# Reading the interface between a minibinder and an exonuclease

The target is an exonuclease from Desulfovibrionaceae, possibly a single domain of it: MPPTENIFIPALPETAVALDFETSDTYPDSACALGMARIEGGRITDTLYTLIRPPRPRVCFTEIHGLTWSMLRDSPCFADLWPDFSAFMSGADYLVAHNASFDRRVLRGCCRAADIATPDIPFLCTVSGSRRGFRLRRNRLNDVCAHLGIALDHHKADSDALACAKIYLHLRRMGLAPDQMRLK

The starting design is a helical minibinder of 89 residues: SKILEKIKNSSDEDAKELFKDFMKDLAEEFKKKNGGDVSDIIKQIEDLDDDSEDFFDLLDAFFKLIHENMGPDNEEYKELLDAYYFLRK

A model of the two together, with the target as the first chain:
Amino acid sequence: MPPTENIFIPALPETAVALDFETSDTYPDSACALGMARIEGGRITDTLYTLIRPPRPRVCFTEIHGLTWSMLRDSPCFADLWPDFSAFMSGADYLVAHNASFDRRVLRGCCRAADIATPDIPFLCTVSGSRRGFRLRRNRLNDVCAHLGIALDHHKADSDALACAKIYLHLRRMGLAPDQMRLK
Amino acid sequence: SKILEKIKNSSDEDAKELFKDFMKDLAEEFKKKNGGDVSDIIKQIEDLDDDSEDFFDLLDAFFKLIHENMGPDNEEYKELLDAYYFLRK
Repeated sequence: MPPTENIFIPALPETAVALDFETSDTYPDSACALGMARIEGGRITDTLYTLIRPPRPRVCFTEIHGLTWSMLRDSPCFADLWPDFSAFMSGADYLVAHNASFDRRVLRGCCRAADIATPDIPFLCTVSGSRRGFRLRRNRLNDVCAHLGIALDHHKADSDALACAKIYLHLRRMGLAPDQMRLK
Repeated sequence: SKILEKIKNSSDEDAKELFKDFMKDLAEEFKKKNGGDVSDIIKQIEDLDDDSEDFFDLLDAFFKLIHENMGPDNEEYKELLDAYYFLRK
């Protein structure tokens, strides 16, 4: 199906949640922010953003995502926030992330550290989708957003999750099936 | 920050290879300063598939090794961390 803004495109059948983690260090349990965007019927219907207190006070990536220990230390930890995250993901057919192997690793790491069973929701990867759907040299989040004209405040979890949701919708409206973006 | 600027301006494939080369250079520097055998980790770096969770498990083990033995103020270690954060998205 050709991508054109003039064609009415029917609502997509699946529910998806696009997500983006920021992390404080290199360990998989070090989530320090989470953004999510819920997609129902081909539309973004809800968003969630929160800071997360990571398990260690060392924050390695402040110059990139702008988060410091003083900003994070009084936030709830992942375990405290899990009921909210679980509710937001409830009923989703897919979780979606840009380079989803990273975000799946963080979700699994945080769940393991909190003694929580990771949700049995498959991941789709918009890097994989963008490689199939757009002929770009670079498929990093900012490169794909620039290609599609999506506004991005990169390394902000709410902005990045919303951008990922918009990329997913573009790919789906081009006719790319979810299974073509499935994380291996 | 020479390696990070090269990575930022490269295609996905070239950036992956540059990052692997940088990791191998740091593994050799680790061996030079601390002794030991780095051949297994160098082989694993060469075989990395950036779409797999094995990739991130290897990176976590590698960063832990470098951090514990070269210190947090090592300039090349800091460049590796920034490149890692850049490449994950």

The target site has a basic rim (Arg104, Arg105, Arg108, Arg131 and the loop from Arg137 to Arg140), a largely nonpolar patch (Thr26, Tyr27, Phe61, Ile64) and an acidic cluster (Asp20, Glu22, Asp103). The binder meets it mainly with its first loop, helices 4 and 5, and its C-terminus.

Every structure and verdict on binding here comes from computation, not experiment. Each variant is compared with the template, the best design so far, and mutated residues always belong to the binder.

## The basic rim and helices 4 and 5

Ile7Val/Ser11Tyr/Glu53Lys comes first. Ile7 grazes target Arg140, Ser11 rests on target Arg137, and Glu53 forms salt bridges with target Arg104 and Arg108. The variant is less likely to bind, by the model. Val7 changes little and Tyr11 hydrogen-bonds to target Arg137, but Lys53 finds no lasting partner. Putting a positive charge among arginines is the likely cost.

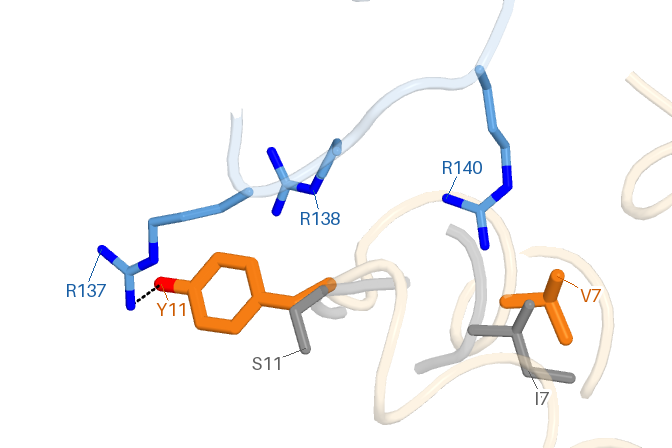
Ser11Tyr and Ile7Val near target Arg137, Arg138 and Arg140, with old side chains gray, new ones orange and target residues blue. In every panel, a dashed line is a polar contact in that particular model; a bond that most other predictions lack is treated as absent in the text.

Glu53Lys/Tyr85Arg/Phe86Pro combines that charge reversal with changes in helix 5. Tyr85 hydrogen-bonds to target Glu22 and nestles against target Phe61, Ile64, His65 and His155, while Phe86 lies on target Arg140. This is computed to be strongly unfavorable, and the binder cannot be placed reliably. With no contacts to read, I can only suspect the added charges and proline's tendency to break helices.

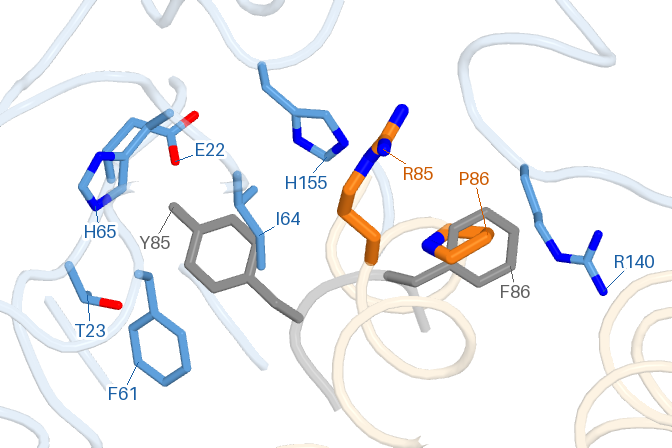
Tyr85Arg and Phe86Pro, with target Glu22, Phe61, Ile64 and Arg140.

In Ile7Phe/Asp60Thr/Phe86Glu, the outgoing Asp60 leans on target Tyr27, and the other two residues adjoin target Arg140. These mutations are expected to enhance affinity, and the variant becomes the template. Thr60 keeps its contact and hydrogen-bonds to the target's Arg105 and Thr26 backbone. Glu86 hydrogen-bonds to target His155, while Phe7 has no steady partner. The new polar contacts plausibly explain the gain, though no mutation is tested alone.

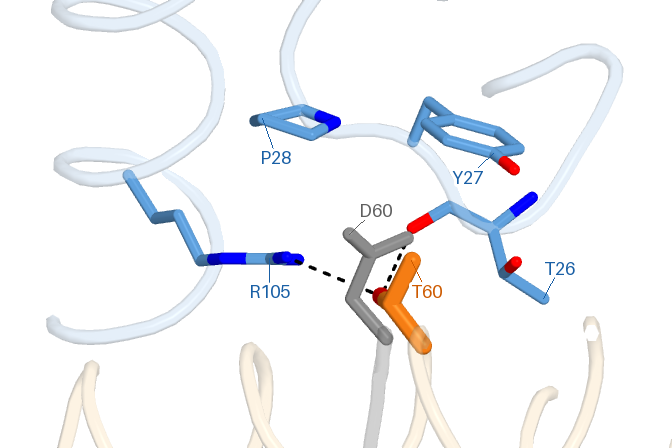
Asp60Thr beside target Thr26, Tyr27 and Arg105.

Asp57Arg/Phe63Met/Tyr85Lys alters Asp57, which pairs with target Arg105, Phe63, which lies on target Thr26, and the tyrosine beside target Phe61 and Ile64. By the model, binding becomes far less likely. No trustworthy arrangement of the complex emerges, so repulsion between binder Arg57 and target Arg105, or a poorly accommodated Lys85, remains conjecture.

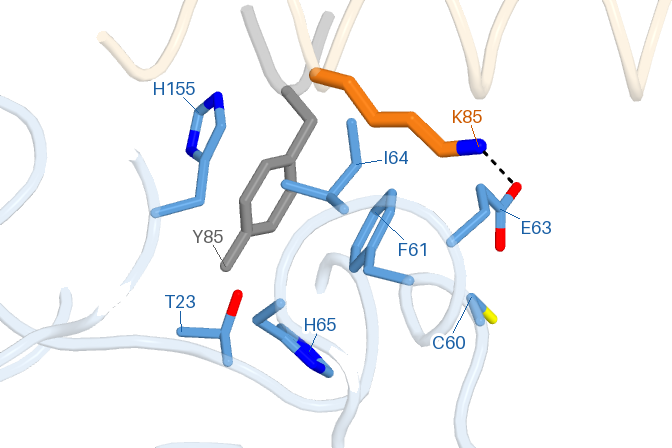
Tyr85Lys among target Phe61, Ile64, His65 and His155.

## Helix 5 and the C-terminus

Next is Lys64Leu/Glu86Leu/Lys89Phe. Lys64 brushes target Tyr27, Glu86 bonds to target His155, and Lys89 forms salt bridges with target Asp20 and Asp103. The set is expected to reduce affinity. All the new side chains find surfaces to lie against, and Phe89 keeps the backbone hydrogen bond to target Leu141, but the salt bridges are gone. Nonpolar contact seems a poor substitute for charge pairing in the acidic cluster.

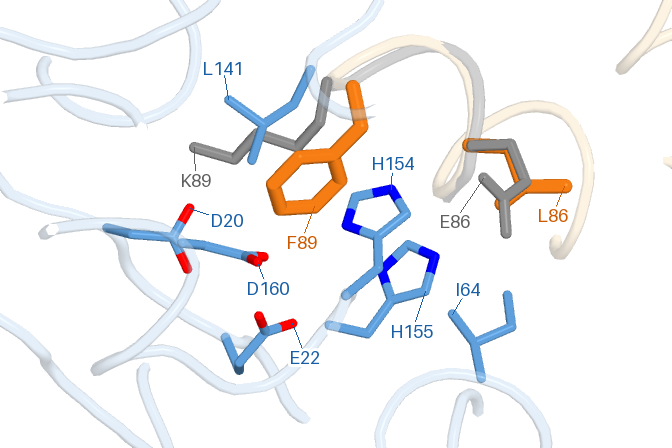
Lys89Phe and Glu86Leu, with target Asp20, Ile64, Leu141 and His155.

Ser11Asn/Tyr85Ala/Glu86Phe changes the serine on target Arg137, the tyrosine reaching target Glu22 and the glutamate on target His155. Predicted affinity stays about the same, and the template is kept. Asn11 still meets target Arg137, Ala85 touches target Phe61 and Ile64, and Phe86 returns to target Arg140. For all its contacts, the tyrosine appears dispensable, at least in this company.

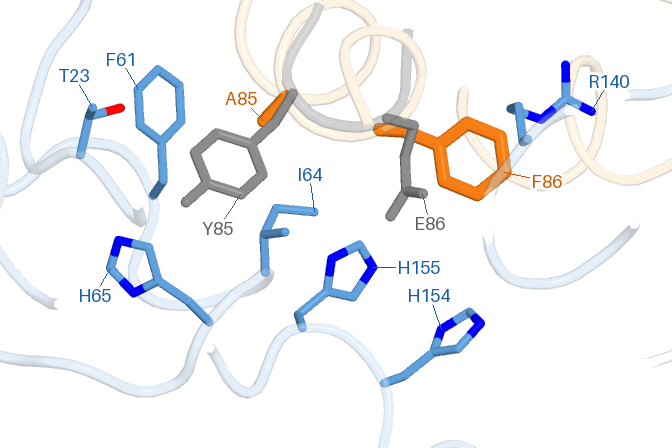
Tyr85Ala and Glu86Phe near target Phe61, Ile64, Arg140 and His155.

With Tyr84Asp/Leu87Ile, the residues replaced rest on target Thr26 and Phe61 (Tyr84) and on target Arg140 (Leu87). The model finds binding about as likely as before, so neither mutation is carried forward. Asp84 loses steady contact and Ile87 only skims the target. Contacts gained elsewhere, such as binder Glu53 pairing with target Arg105, may offset the losses.

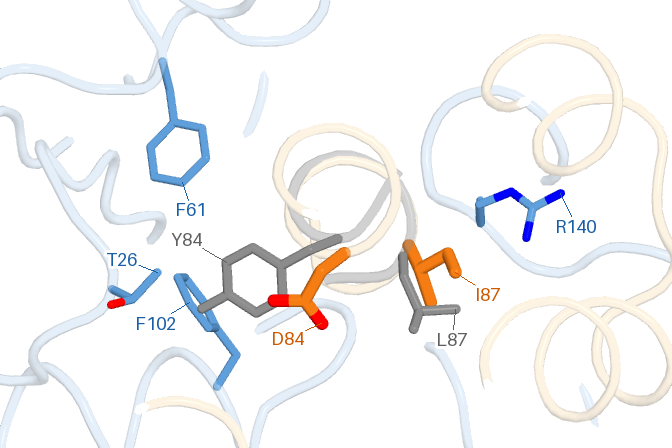
Tyr84Asp and Leu87Ile, with target Thr26, Phe61 and Arg140.

Asp82Lys/Arg88Lys also lies in helix 5. Asp82 sits on target Ile64, close to target Glu63, while Arg88 hydrogen-bonds to target Phe21, Thr23 and Asn99 and lies against target Phe102. The pair is computed to be favorable and joins the template. Lys82 now forms a salt bridge with target Glu63, and Lys88 retains only the target's Asn99 and Phe102. Turning repulsion into attraction is an appealing explanation, but the smaller residue at 88 may contribute too.

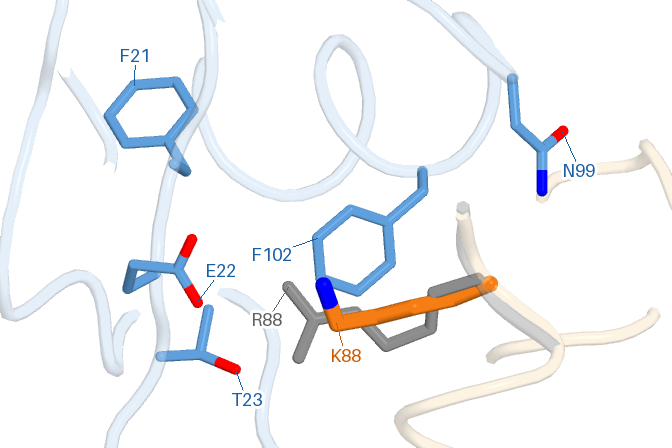
Arg88Lys beside target Phe21, Thr23, Asn99 and Phe102.

Asn9Ile/Phe63Ile/Lys88Arg puts the arginine back beside target Phe102. It also changes Asn9, whose backbone bonds to target Arg138, and Phe63 on target Thr26. A large reduction in affinity is expected. Both isoleucines preserve those contacts, and Arg88 even gains salt bridges with target Asp20 and Glu22. However, binder Lys8, Phe56 and Glu86 each lose an interaction, suggesting that a local gain comes with a poorer overall fit.

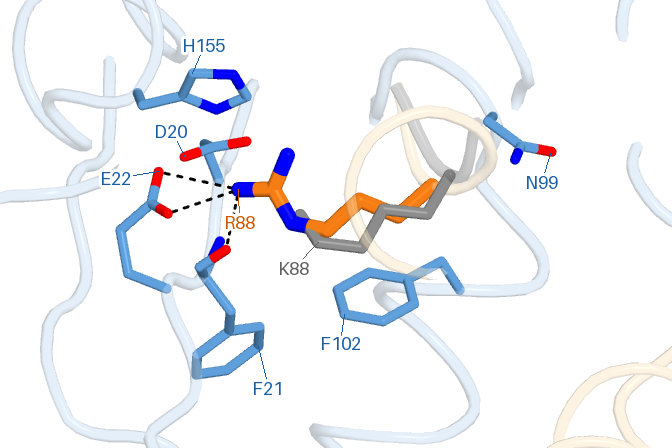
Lys88Arg with target Asp20, Glu22, Asn99 and Phe102.

## Helix 4 and its surroundings

In Ser52Ala/Phe56Gln/Tyr84Leu, Ser52 just reaches target Ser101, Phe56 covers target Ser101, Phe102 and Arg105, and Tyr84 meets target Thr26 and Phe61. The variant is much less likely to bind, by the model. Gln56 holds only target Arg105, and Ala52 and Leu84 make glancing contact. Since Tyr84 has already been replaced without evident cost, I suspect the missing ring at 56.

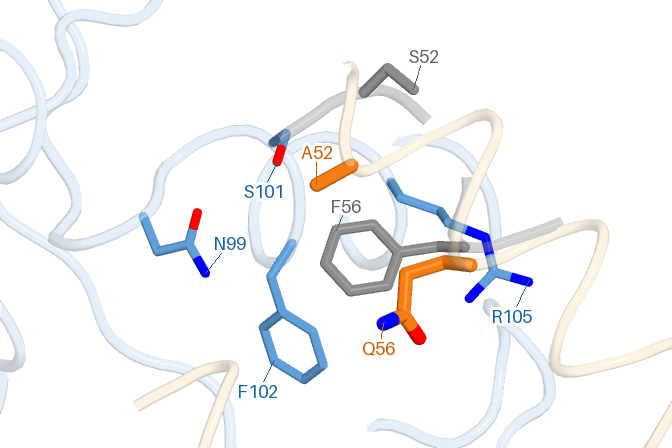
Phe56Gln and Ser52Ala facing target Ser101, Phe102 and Arg105.

Gly36Asp/Asn69Ser changes a loop residue and a helix 4 residue, neither in steady contact with the target. The effect is computed to be neutral, and the template stands. The new side chains also stay clear of the interface, which probably explains the indifference.

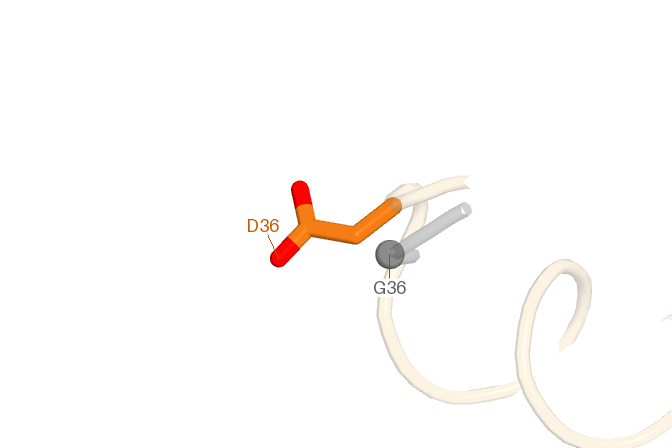
Gly36Asp, with no target residue near enough to draw.

Thr60Tyr/His67Tyr/Lys82His involves three polar contact points: Thr60 bonds to target Thr26 and Arg105, His67 to target Arg58, and Lys82 pairs with target Glu63. This combination is expected to reduce affinity sharply. Tyr60 lies on target Tyr27 and Pro28, Tyr67 on target Arg58, and His82 on target Phe61, Glu63 and Ile64. None keeps the earlier hydrogen bonds or salt bridge, and ring contacts apparently cannot make up for them.

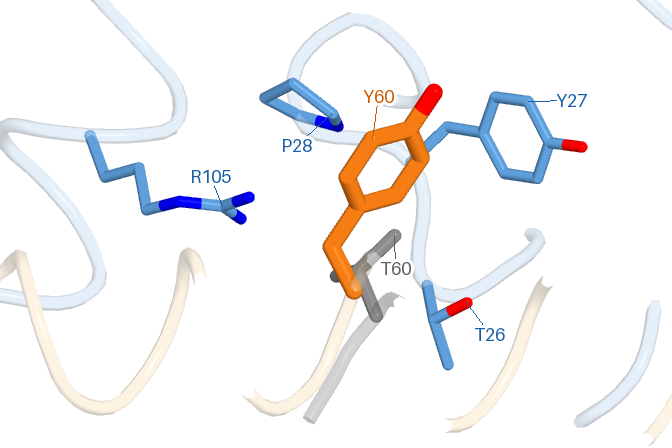
Thr60Tyr near target Thr26, Tyr27, Pro28 and Arg105.

Glu53Asp/Phe56Tyr/Tyr84Glu revisits the glutamate bridging target Arg104 and Arg108, the ring on target Phe102 and the tyrosine on target Phe61. It is computed to be unfavorable. Asp53 pairs only with target Arg108, Tyr56 packs much as before but loses the backbone hydrogen bond to target Arg105, and Glu84 has no stable partner. Aspartate's shorter reach may be part of the problem.

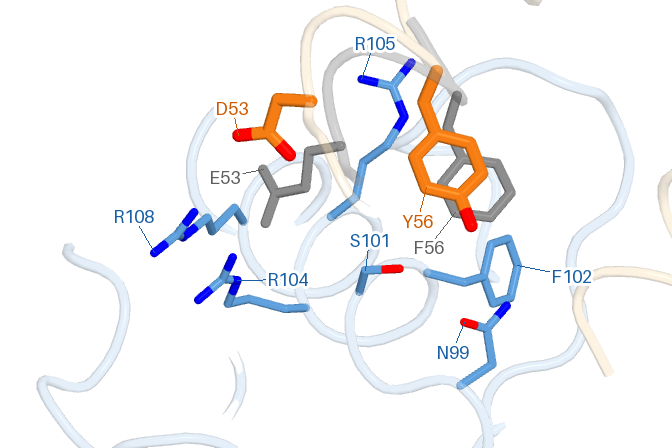
Phe56Tyr and Glu53Asp, with target Phe102, Arg104, Arg105 and Arg108.

## The periphery and helix 5

Asp21Glu/Asp37Lys affects helix 2 and a loop, at positions with no persistent target contact. The model makes this variant less likely to bind. Neither new residue engages the target, and the contacts do not explain the result.

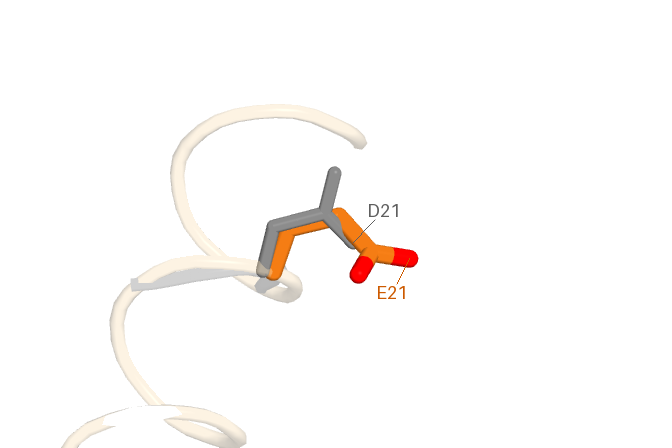
Asp21Glu, with no target residue in drawing range.

In Lys8Glu/Leu81Arg/Lys88Arg, the original Lys8 backbone bonds to target Arg140, Leu81 lies on target Phe61, and Lys88 meets target Asn99 and Phe102. The computed effect is highly unfavorable. The Glu8 backbone switches to target Arg138, Arg81 stays on target Phe61, and Arg88 regains hydrogen bonds to target Phe21 and Thr23. Both variants restoring Arg88 fare badly, hinting that lysine fits better, though the accompanying mutations could be responsible.

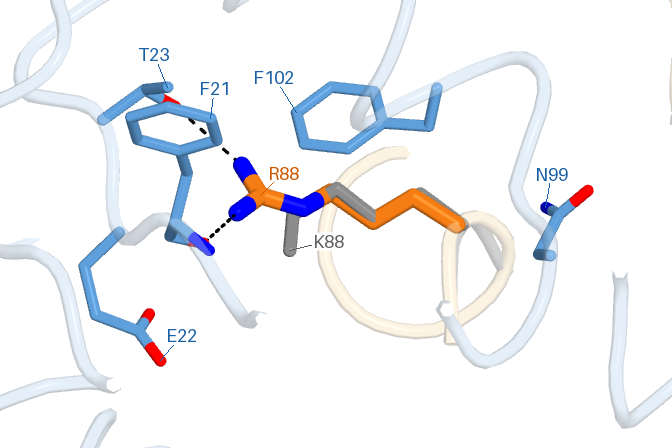
Lys88Arg alongside target Phe21, Thr23, Asn99 and Phe102.

Glu53Lys/Lys82Arg/Glu86Asp changes the partners of target Arg104 and Arg108, target Glu63 and target His155, respectively. Binding is far less likely, by the model. Arg82 preserves its salt bridge and Asp86 finds one with target Arg140, but Lys53 again disengages, and binder Asp51 and Phe56 let go of target Ser101. The charge reversal at 53 is the most plausible cause.

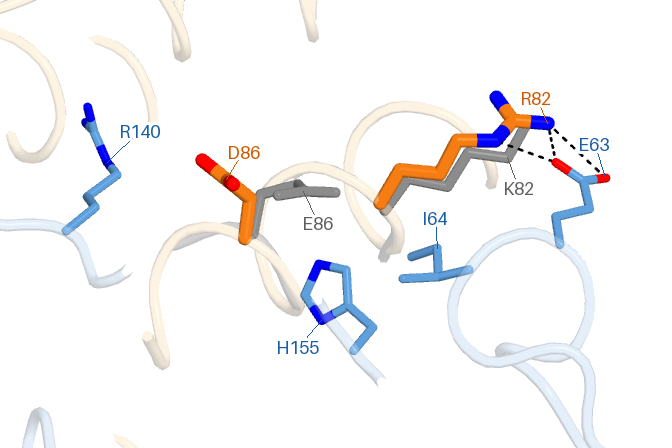
Lys82Arg and Glu86Asp, with target Glu63, Ile64, Arg140 and His155.

Lys82Tyr/Tyr85Trp replaces the lysine paired with target Glu63 and the tyrosine bonded to target Glu22 and Thr23. Together they are expected to reduce affinity greatly. Tyr82 offers target Glu63 a hydrogen bond in place of a salt bridge. Trp85 trades its predecessor's hydrogen bonds for one to target His155, which binder Glu86 releases. Lost charge pairing and crowding by the larger ring may both matter.

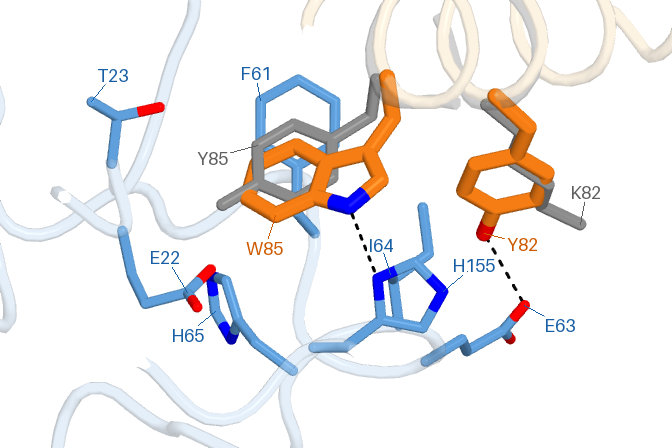
Tyr85Trp and Lys82Tyr among target Glu22, Glu63, Ile64 and His155.

## The whole interface

The best design carries Ile7Phe/Asp60Thr/Asp82Lys/Phe86Glu/Arg88Lys and is, by the model, far more likely to bind than the start, with a confidently predicted interface: SKILEKFKNSSDEDAKELFKDFMKDLAEEFKKKNGGDVSDIIKQIEDLDDDSEDFFDLLTAFFKLIHENMGPDNEEYKELLKAYYELKK

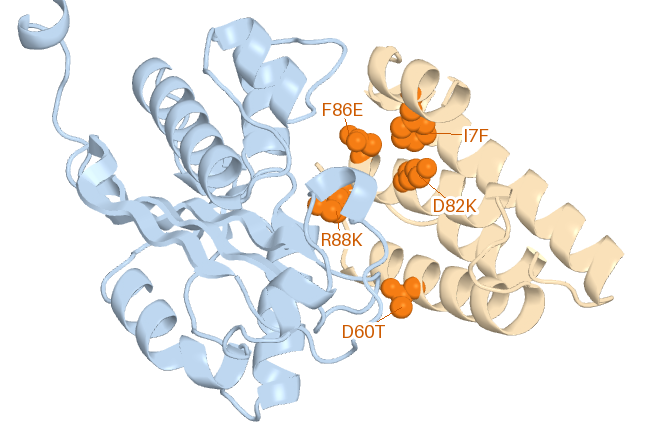
The final complex, with the target pale blue, the binder pale orange and side chains that differ from the start as orange spheres.

The predictions favor acidic residues along the basic rim: binder Asp12 against target Arg131, Asp57 against target Arg105, and a full-length glutamate at 53 against target Arg104 and Arg108. Binder residues 7 to 10 hold the target's arginine-rich loop through their backbone. Helix 4 also does best with phenylalanine at 56 and a small hydrogen-bonding residue, threonine, at 60.

Toward the C-terminus, the preference shifts to lysine: at 82 for target Glu63, at 88 beside target Phe102, and at 89 for target Asp20 and Asp103. Binder Leu81, Tyr84 and Tyr85 cover the nonpolar patch and Glu86 reaches target His155, although positions 84 to 86 tolerate some substitutions.

The predictions argue against positive charge at binder positions 53, 57 and 85, tryptophan at 85, proline in helix 5, and rings in place of the polar contacts at 60, 82 and 89. Because mutations always come in groups here, each single-position preference remains an inference.